# Reading an antibody interface against an acidobacterial dehydrogenase

A lone aspartate stands out on this binding site, an acidic side chain among basic, polar and hydrophobic neighbours. The target is a 6-phosphogluconate dehydrogenase NADP-binding domain-containing protein from unclassified Acidobacteriota, and the sequence may cover only part of it.

Target sequence: MTRTPVGMIGLGIMGSAMSANLIKAGNDVIGYDILAKRRQAHRRAGGHIARSCSDVGSRASVVMSNRR

Starting antibody Fv: VH: QVQLVQSGAEVKKPGSSVKVSCKASGGNFRLQNISWVRQAPGQGLEWMGWIIPLGGITNYAQKFQGRVIITADESSNTAYMELNSLKSEDTAVYYCAKRGAGYDSSGNPILVRAFSIWGQGTMVTVSS VL: DIVLTQTPLSLPVSLGDQASISCRSSQSLVDDDGDTDLHWYLQKPGQSPKLLIYKASNRASGVPDRFSGSGSGTDFTLKISRVEAEDLGVYFCSQMLTYGPYTFGAGTKLELK

Computed backbone of the complex, before any changes:
């Protein structure tokens, strides 16, 4: 089983915008944010939801972090 | 919209290598996920692998592991597929293809997990 | 690898006929998000494949409504309500359930009787 190519930690303004661009370009993106509202928006955009930051790290090949 | 334009047909001898190019236009190249798919004459489609230029991440089909090298050049927005140690059964049309975005009823992009954009194909003939 | 079995391999028709093509998967194509990862392409002679249906039942942009897809789990069907000359060619099902390997059915040739 191949890991999800891209992981995103932090789905605020910057994280969600980059995730949307990656999804639009044809990539699966697994993401996590502490706010459920942000996770749900990511799922609606076609993203996959992780259970935690460590879950993103274990399931993704490349991880981007948009904290702070 | 993204377009994929491939290099021209090639005739090769057994044991040699071929490198087919796929130039992408109309999008952010480094974010793309570009696959290579081949089709022998009169046969079905066979996926060979993909690349994401962002990070240089590749995934190869087991059948081609060790013989195929997929690369990307961001300066020219071009992906390459190199197939080594060619045999007559490698005679095929080689396509690059990519997945695209669909849209839900509200206009939000969603991932279309299907090849919506294809290059025109590159015929590679391997004969002695 | 996930094996996709198409039937029939050849489907002779007259223009105006209804056509039906089957694709059976060796395992469920439902992903972790509940989406079905089964897609249909048409390849006309001398052309690249073109996407017709994605995620079992969604028509791609510009695809006429005479094309419809159905099914779930492991059994899928593509239907053409009234075959036109432009519909002739080879139809492939495919899956991209994981991030590789991606696999295709062997194809169904839709051809005139």
């Amino acid at each position: 089983m191949t890991r999800t190519p891209v992981g995103m930690i932090g789905l605020g303004i910057m994280g969600s915008a980059m995730s949307a661009n990656l999804i639009k370009a044809g990539n699966d993106v697994i993401g996590y944010d502490i706010l459920a509202k942000r996770r749900q928006a990511h799922r609606r955009a076609g993203g996959h939801i992780a259970r935690s930051c460590s879950d993103v790290g274990s399931r993704a090949s490349v991880v981007m972090s948009n904290r702070r | 919209q993204v377009q994929l334009v491939q290099s021209g047909a090639e005739v090769k001898k057994p044991g040699s290598s071929v490198k087919v190019s796929c130039k992408a236009s109309g999008g952010n190249f480094r974010l793309q996920n570009i696959s290579w798919v081949r089709q022998a004459p009169g046969q079905g489609l066979e996926w060979m692998g993909w690349i994401i230029p962002l990070g240089g991440i590749t995934n190869y089909a087991q059948k081609f592991q060790g013989r195929v090298i997929i690369t990307a050049d961001e300066s020219s927005n071009t992906a390459y597929m190199e197939l080594n140690s060619l045999k007559s059964e490698d005679t095929a049309v080689y396509y690059c293809a990519k997945r695209g975005a669909g849209y839900d009823s509200s206009g939000n992009p969603i991932l279309v997990r299907a090849f919506s954009i294809w290059g025109q194909g590159t015929m590679v003939t391997v004969s002695s | 690898d996930i094996v996709l079995t198409q039937t029939p391999l050849s489907l002779p028709v007259s223009l105006g006929d209804q056509a039906s093509i089957s694709c059976r998967s060796s395992q469920s194509l439902v992903d972790d998000d509940g989406d079905t990862d089964l897609h249909w392409y048409l390849q006309k002679p001398g052309q690249s494949p073109k996407l017709l249906i994605y995620k079992a039942s969604n028509r791609a942009s510009g695809v006429p409504d005479r094309f419809s897809g159905s099914g779930s789990g492991t059994d899928f069907t593509l239907k053409i309500s009234r075959v036109e000359a432009e519909d002739l060619g080879v139809y492939f099902c495919s899956q991209m359930l994981t991030y590789g390997p991606y696999t295709f059915g062997a194809g169904t040739k839709l051809e005139l009787k």

All structures and binding outcomes here come from computation, and none has been measured. HC and LC mark the antibody's heavy and light chains, each numbered sequentially; residues without a chain label belong to the target. Each mutant is compared with the parent sequence, meaning the best design so far.

At the outset, the aspartate, D28, forms salt bridges with HC R99 and HC R113. HC L31 rests against M18, N21 and L22, while CDR-H2 covers P5, V62 and M64.

## Mutant 1

Does LC D33→S + LC Y99→R + LC G100→L favour or disfavour binding?

Prediction: It does neither.

LC S33 gives up a salt bridge to R43 but still touches it, and its hydrogen bond moves from H48 to the G47 backbone. LC R99 loses most of the tyrosine's broad contact with the N-terminus and D28, while LC L100 gains packing and a backbone hydrogen bond at T2. Gains and losses may cancel, and the parent sequence stays.

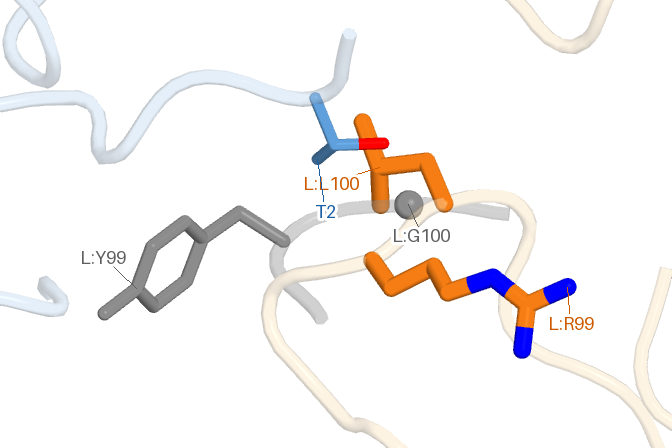
LC Y99→R and LC G100→L near T2, with the old binder laid onto the new pose; old side chains are gray, new ones orange and target residues blue. Throughout, dashed lines are the polar contacts of just the one model drawn; the text goes by what most predictions agree on, which may be fewer bonds.

## Mutant 2

Should HC N33→H + HC I52→L + HC A101→Q be avoided?

Prediction: Not necessarily; the set is neutral.

HC H33 only grazes the A25–N27 stretch, as the asparagine did, and now brushes P5. HC L52 has a looser hold on P5, and HC Q101 lies against K24 just as alanine did. Little changes, and nothing is carried forward.

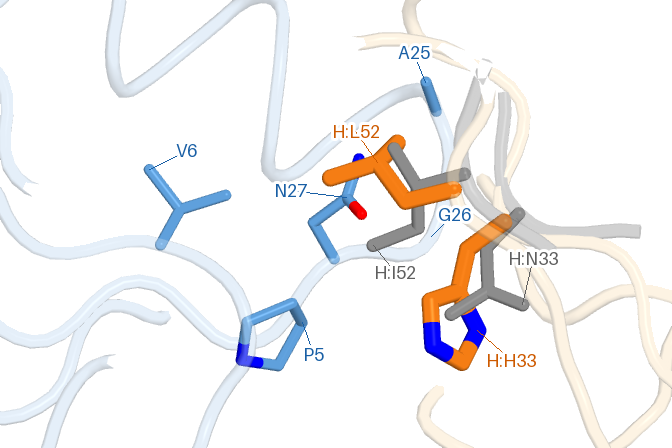
HC N33→H and HC I52→L beside P5, V6 and A25–N27.

## Mutant 3

True or false: HC G100→Q strengthens binding.

Prediction: True, binding improves.

Glycine makes no lasting contact here, whereas glutamine hydrogen-bonds to the K24 backbone. Its amide plausibly suits the exposed backbone near the end of this helix. HC P109 also gains contact with A45, although LC D33 loses its salt bridge to R43. This mutant becomes the parent sequence.

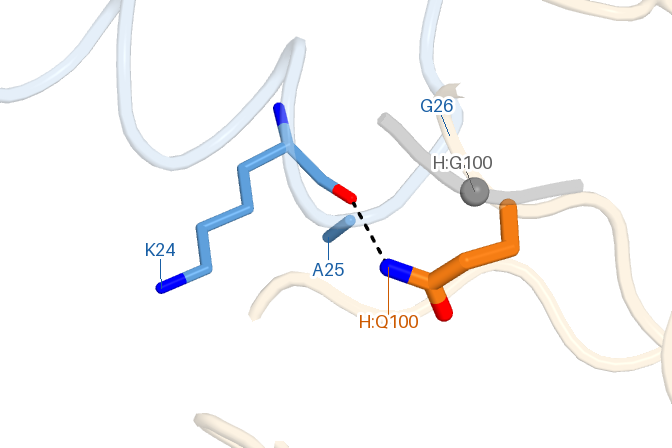
HC G100→Q beside K24, A25 and G26.

## Mutant 4

Should we expect HC L111→R to leave binding intact, or change it?

Prediction: Leave it intact.

The leucine lies against G26 and D28; the arginine leans on H48 instead, and HC R99 picks up a hydrogen bond to the G26 backbone. The added charge finds no salt bridge, so this looks like an even exchange. The parent sequence is unchanged.

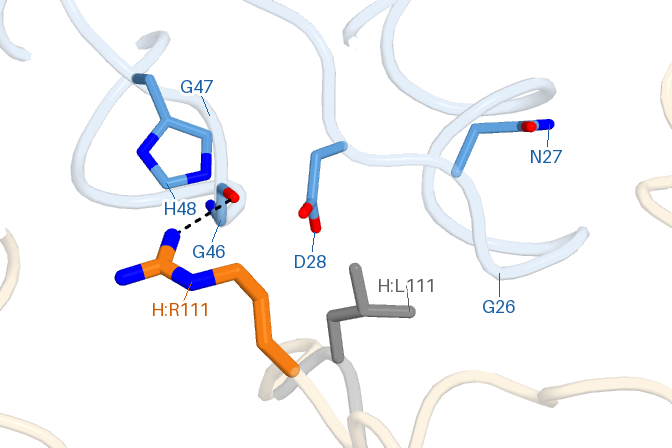
HC L111→R among G26–D28 and G46–H48.

## Mutant 5

Is HC I57→Y + HC A101→F + HC Y103→E affinity-enhancing, affinity-reducing or neutral?

Prediction: Strongly affinity-reducing.

In the parent sequence, HC I57 contacts V62, HC A101 contacts K24, and HC Y103 skims K24. The mutant cannot be placed reliably on the target, so its contacts cannot be read. Two new aromatic rings may crowd the interface, but no single substitution can be blamed. The set is dropped.

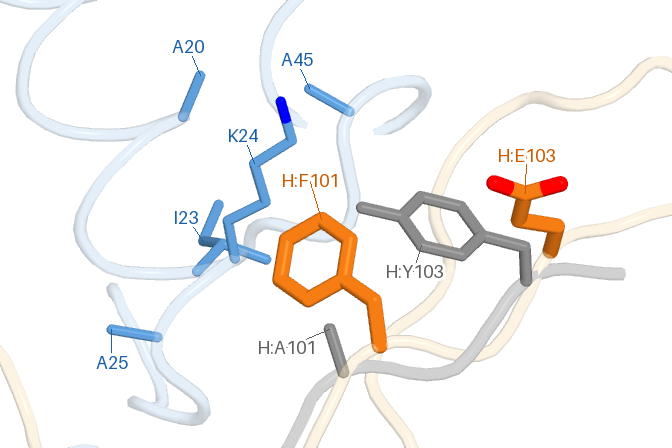
HC A101→F and HC Y103→E with A20, I23, K24, A25 and A45.

## Mutant 6

Does HC I52→L + HC L111→R + HC R113→K favour or disfavour binding?

Prediction: It favours binding.

HC R111 now forms a salt bridge with D28 and touches H48, while HC K113 lets go of D28. HC L52 loosens its contact with P5, which HC I57 now reaches. Since HC L111→R alone is neutral, shortening HC 113 may give the new arginine access to the aspartate, though the contributions are not separated. All three enter the parent sequence.

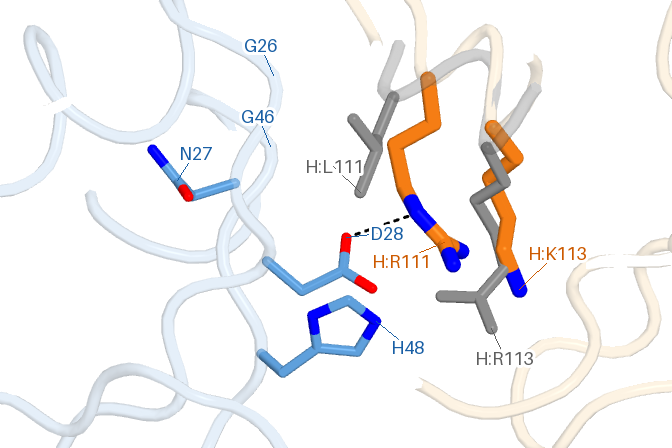
HC L111→R and HC R113→K near G26–D28, G46 and H48.

## Mutant 7

Should HC R99→K + HC Y103→K + LC G100→P be avoided?

Prediction: No, the set boosts binding.

HC K99 keeps the D28 salt bridge but leaves G26. HC K103 loses the tyrosine's faint touch on K24, and LC P100 brushes R3 where glycine had no stable contact.

The gains lie mostly elsewhere: HC W50 reaches S61, HC R111 hydrogen-bonds to the G47 backbone, and LC D32 settles against R59, while contacts with P5, A45 and T2 are lost. Proline may steady CDR-L3, but credit belongs to the trio, which forms the new parent sequence.

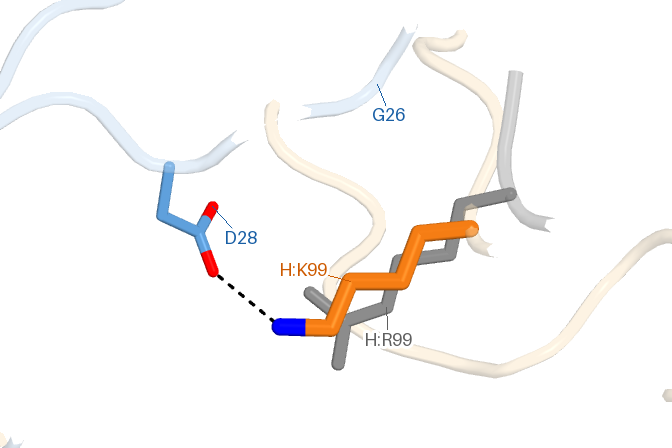
HC R99→K beside G26 and D28.

## Mutant 8

True or false: LC D32→S strengthens binding.

Prediction: False; binding gets weaker.

The aspartate lies against R59 and forms a salt bridge with it. Serine offers only a hydrogen bond, and HC R111 also loses its bond to G47. A negative charge appears to suit this arginine better than a neutral hydroxyl, so LC D32 stays.

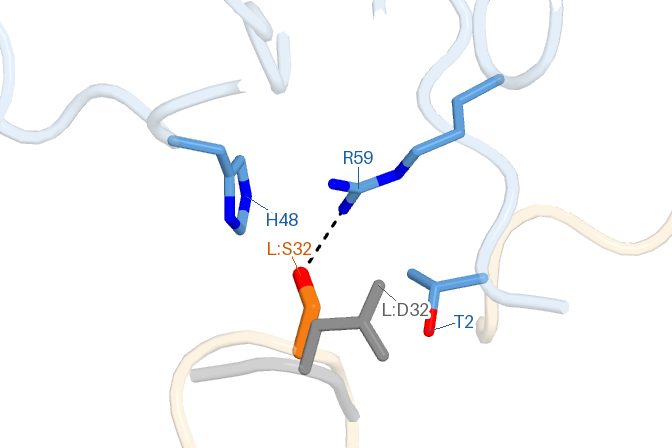
LC D32→S with T2, H48 and R59.

## Mutant 9

Should we expect HC R111→Y + LC Y99→F + LC P100→Q to leave binding intact, or change it?

Prediction: Leave it intact, although the pose shifts.

HC Y111 trades backbone hydrogen bonds at G46 and G47 for contact with I23 and a hydrogen bond to D28. LC F99, lacking the hydroxyl, loses S61 and moves from R3 and P5 to T4 and R59, with a backbone bond to T2. LC Q100 skims T2. A different contact network seems to serve about equally well, and the parent sequence stays.

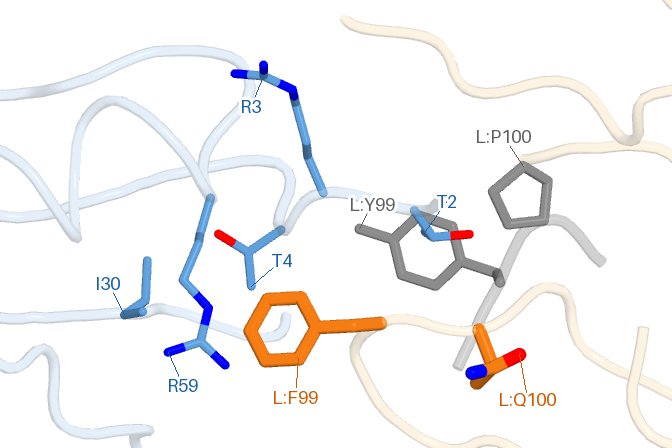
LC Y99→F and LC P100→Q with T2–T4, I30 and R59, the old binder laid onto the new pose.

## Mutant 10

Is HC W50→L + HC L54→I + HC I110→T affinity-enhancing, affinity-reducing or neutral?

Prediction: Affinity-reducing, by a wide margin.

The tryptophan spans P5 and S61, whereas HC L50 hardly reaches T4. HC I54 retains M64, and HC 110 has no stable contact in either form. Light-chain contacts with R3 and R59 also go. Losing the broad indole ring is the likeliest cause, though it is not tested alone. The set is discarded.

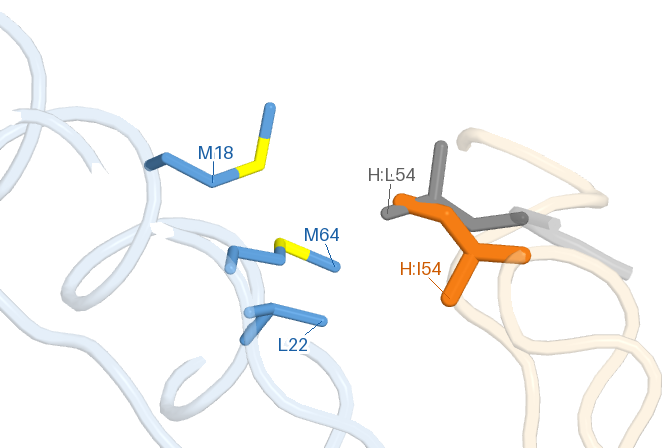
HC L54→I near M18, L22 and M64.

## Mutant 11

Does HC L31→R + HC K99→H + HC R111→Y favour or disfavour binding?

Prediction: It disfavours binding severely.

No trustworthy pose emerges. The substitutions remove the leucine against N21 and L22, the lysine paired with D28, and the arginine bonded to G46 and G47. Tyrosine at HC 111 is tolerated in mutant 9, so suspicion falls on placing a charge beside L22 or replacing lysine with a mostly neutral histidine. None is kept.

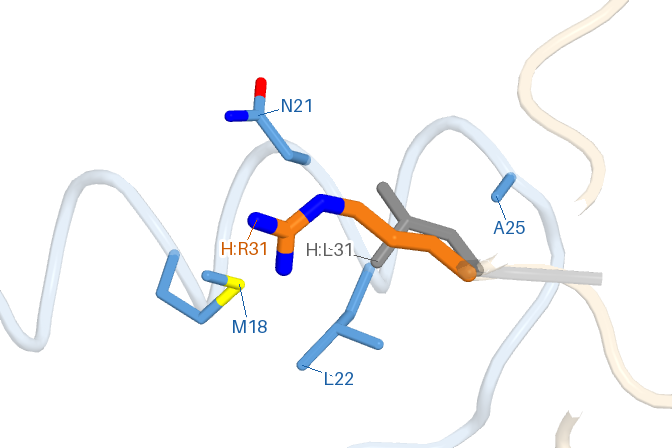
HC L31→R with M18, N21, L22 and A25, the variant laid onto the earlier design's pose.

## Mutant 12

Should HC I57→M be avoided?

Prediction: Yes, binding drops.

Both side chains lie against V62, so the contacts do not explain the loss. The stiffer, branched isoleucine may fit this strand better than flexible methionine. HC I57 is retained.

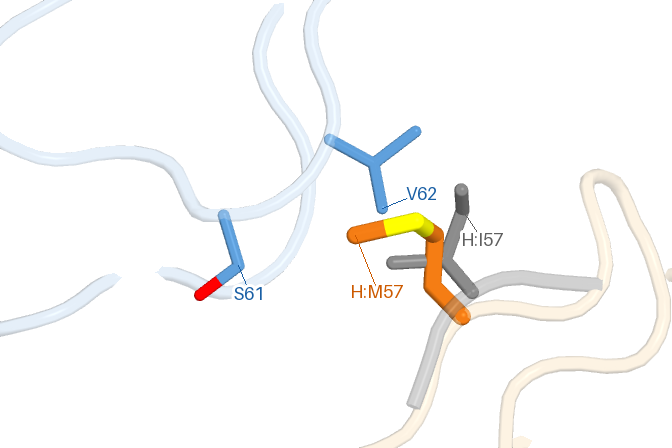
HC I57→M beside S61 and V62.

## Mutant 13

True or false: LC P100→D strengthens binding.

Prediction: False; binding gets much weaker.

Proline only brushes R3, and aspartate makes no lasting contact. Nearby, LC L97 loses its backbone hydrogen bond to R3, LC T98 leaves R3, and LC D32 loses its packing against R59. Glycine, leucine and glutamine appear here in other designs without such a fall, so the aspartate itself may unsettle the loop. Proline stays.

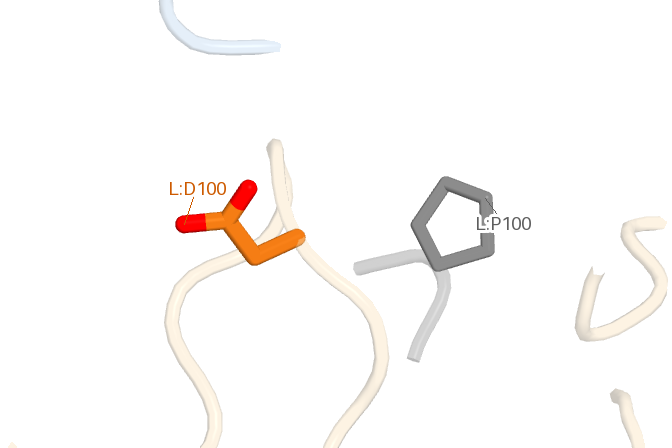
LC P100→D, with the old binder laid onto the new pose and no target residue close enough to draw.

## Mutant 14

Should we expect HC L52→Y to leave binding intact, or change it?

Prediction: Change it, much for the worse.

Leucine lightly touches V6 and N27. Tyrosine presses against both, adds P5 and hydrogen-bonds to N27, yet HC W50 loses P5 and HC R111 loses its bond to G47. The ring probably displaces better interactions, so a residue can gain contacts while the interface suffers. Leucine remains.

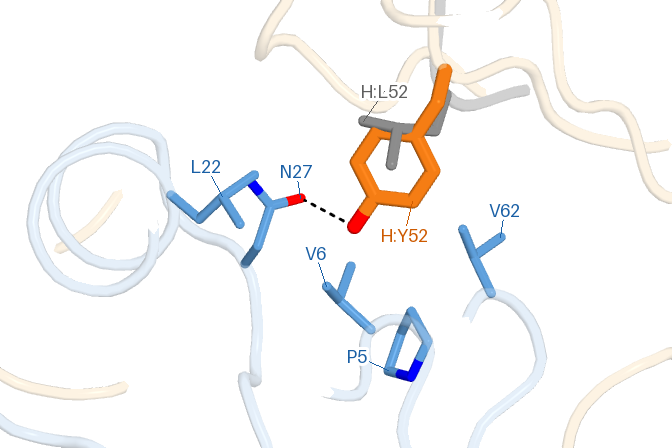
HC L52→Y among P5, V6, L22, N27 and V62.

## Mutant 15

Is HC L31→N + HC L54→V + LC T98→H affinity-enhancing, affinity-reducing or neutral?

Prediction: Sharply affinity-reducing.

HC N31 keeps L22 and the backbone bond to N27 but loses N21. The shorter HC V54 scarcely reaches M64, and LC H98 gives up R3 for glancing contact with M1 and T2. HC W50 and LC Y99 both lose S61. Thinner hydrophobic packing is a plausible cause, though the substitutions cannot be separated. The set is not adopted.

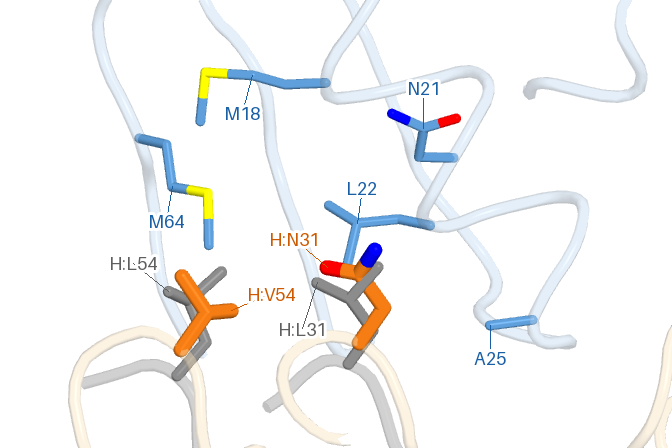
HC L31→N and HC L54→V near M18, N21, L22, A25 and M64.

## What this target wants

The best design is mutant 7, carrying HC I52→L + HC R99→K + HC G100→Q + HC Y103→K + HC L111→R + HC R113→K + LC G100→P. It is predicted to bind far better than the start, with moderate confidence in the modelled interface.

Final sequence: VH: QVQLVQSGAEVKKPGSSVKVSCKASGGNFRLQNISWVRQAPGQGLEWMGWILPLGGITNYAQKFQGRVIITADESSNTAYMELNSLKSEDTAVYYCAKKQAGKDSSGNPIRVKAFSIWGQGTMVTVSS VL: DIVLTQTPLSLPVSLGDQASISCRSSQSLVDDDGDTDLHWYLQKPGQSPKLLIYKASNRASGVPDRFSGSGSGTDFTLKISRVEAEDLGVYFCSQMLTYPPYTFGAGTKLELK

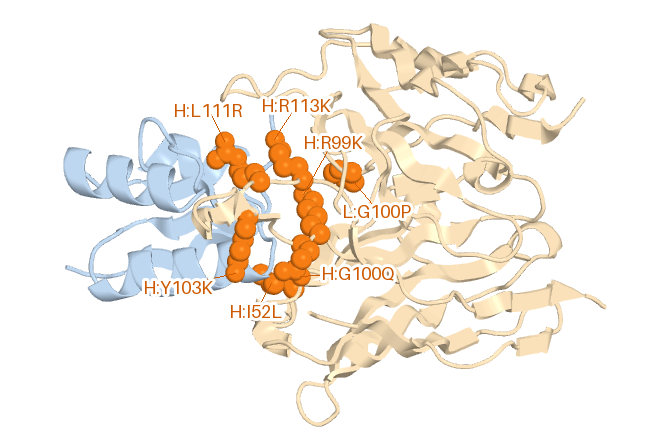
The final complex, with the target pale blue, the binder pale orange and side chains that differ from the start as orange spheres.

The predictions favour hydrophobic cover from the heavy chain: HC L31 against N21 and L22, HC W50 across P5 and S61, HC L54 on M64 and HC I57 on V62. They also favour complementary charges, with a basic residue at HC 99 facing D28 and an acid at LC 32 facing R59.

Exposed target backbone is best met by hydrogen-bonding partners: HC Q100 at K24, HC K98 at A25, HC R111 at G46 and G47, and the LC L97 backbone at R3. HC 111 and LC 99 tolerate some variety.

The predictions argue against tyrosine at HC 52, methionine at HC 57, serine at LC 32 and aspartate at LC 100. With less certainty, because these changes come in groups, they also discourage shrinking HC W50, making HC 31 polar, replacing HC K99 with histidine, or adding aromatic bulk at HC 57 and HC 101.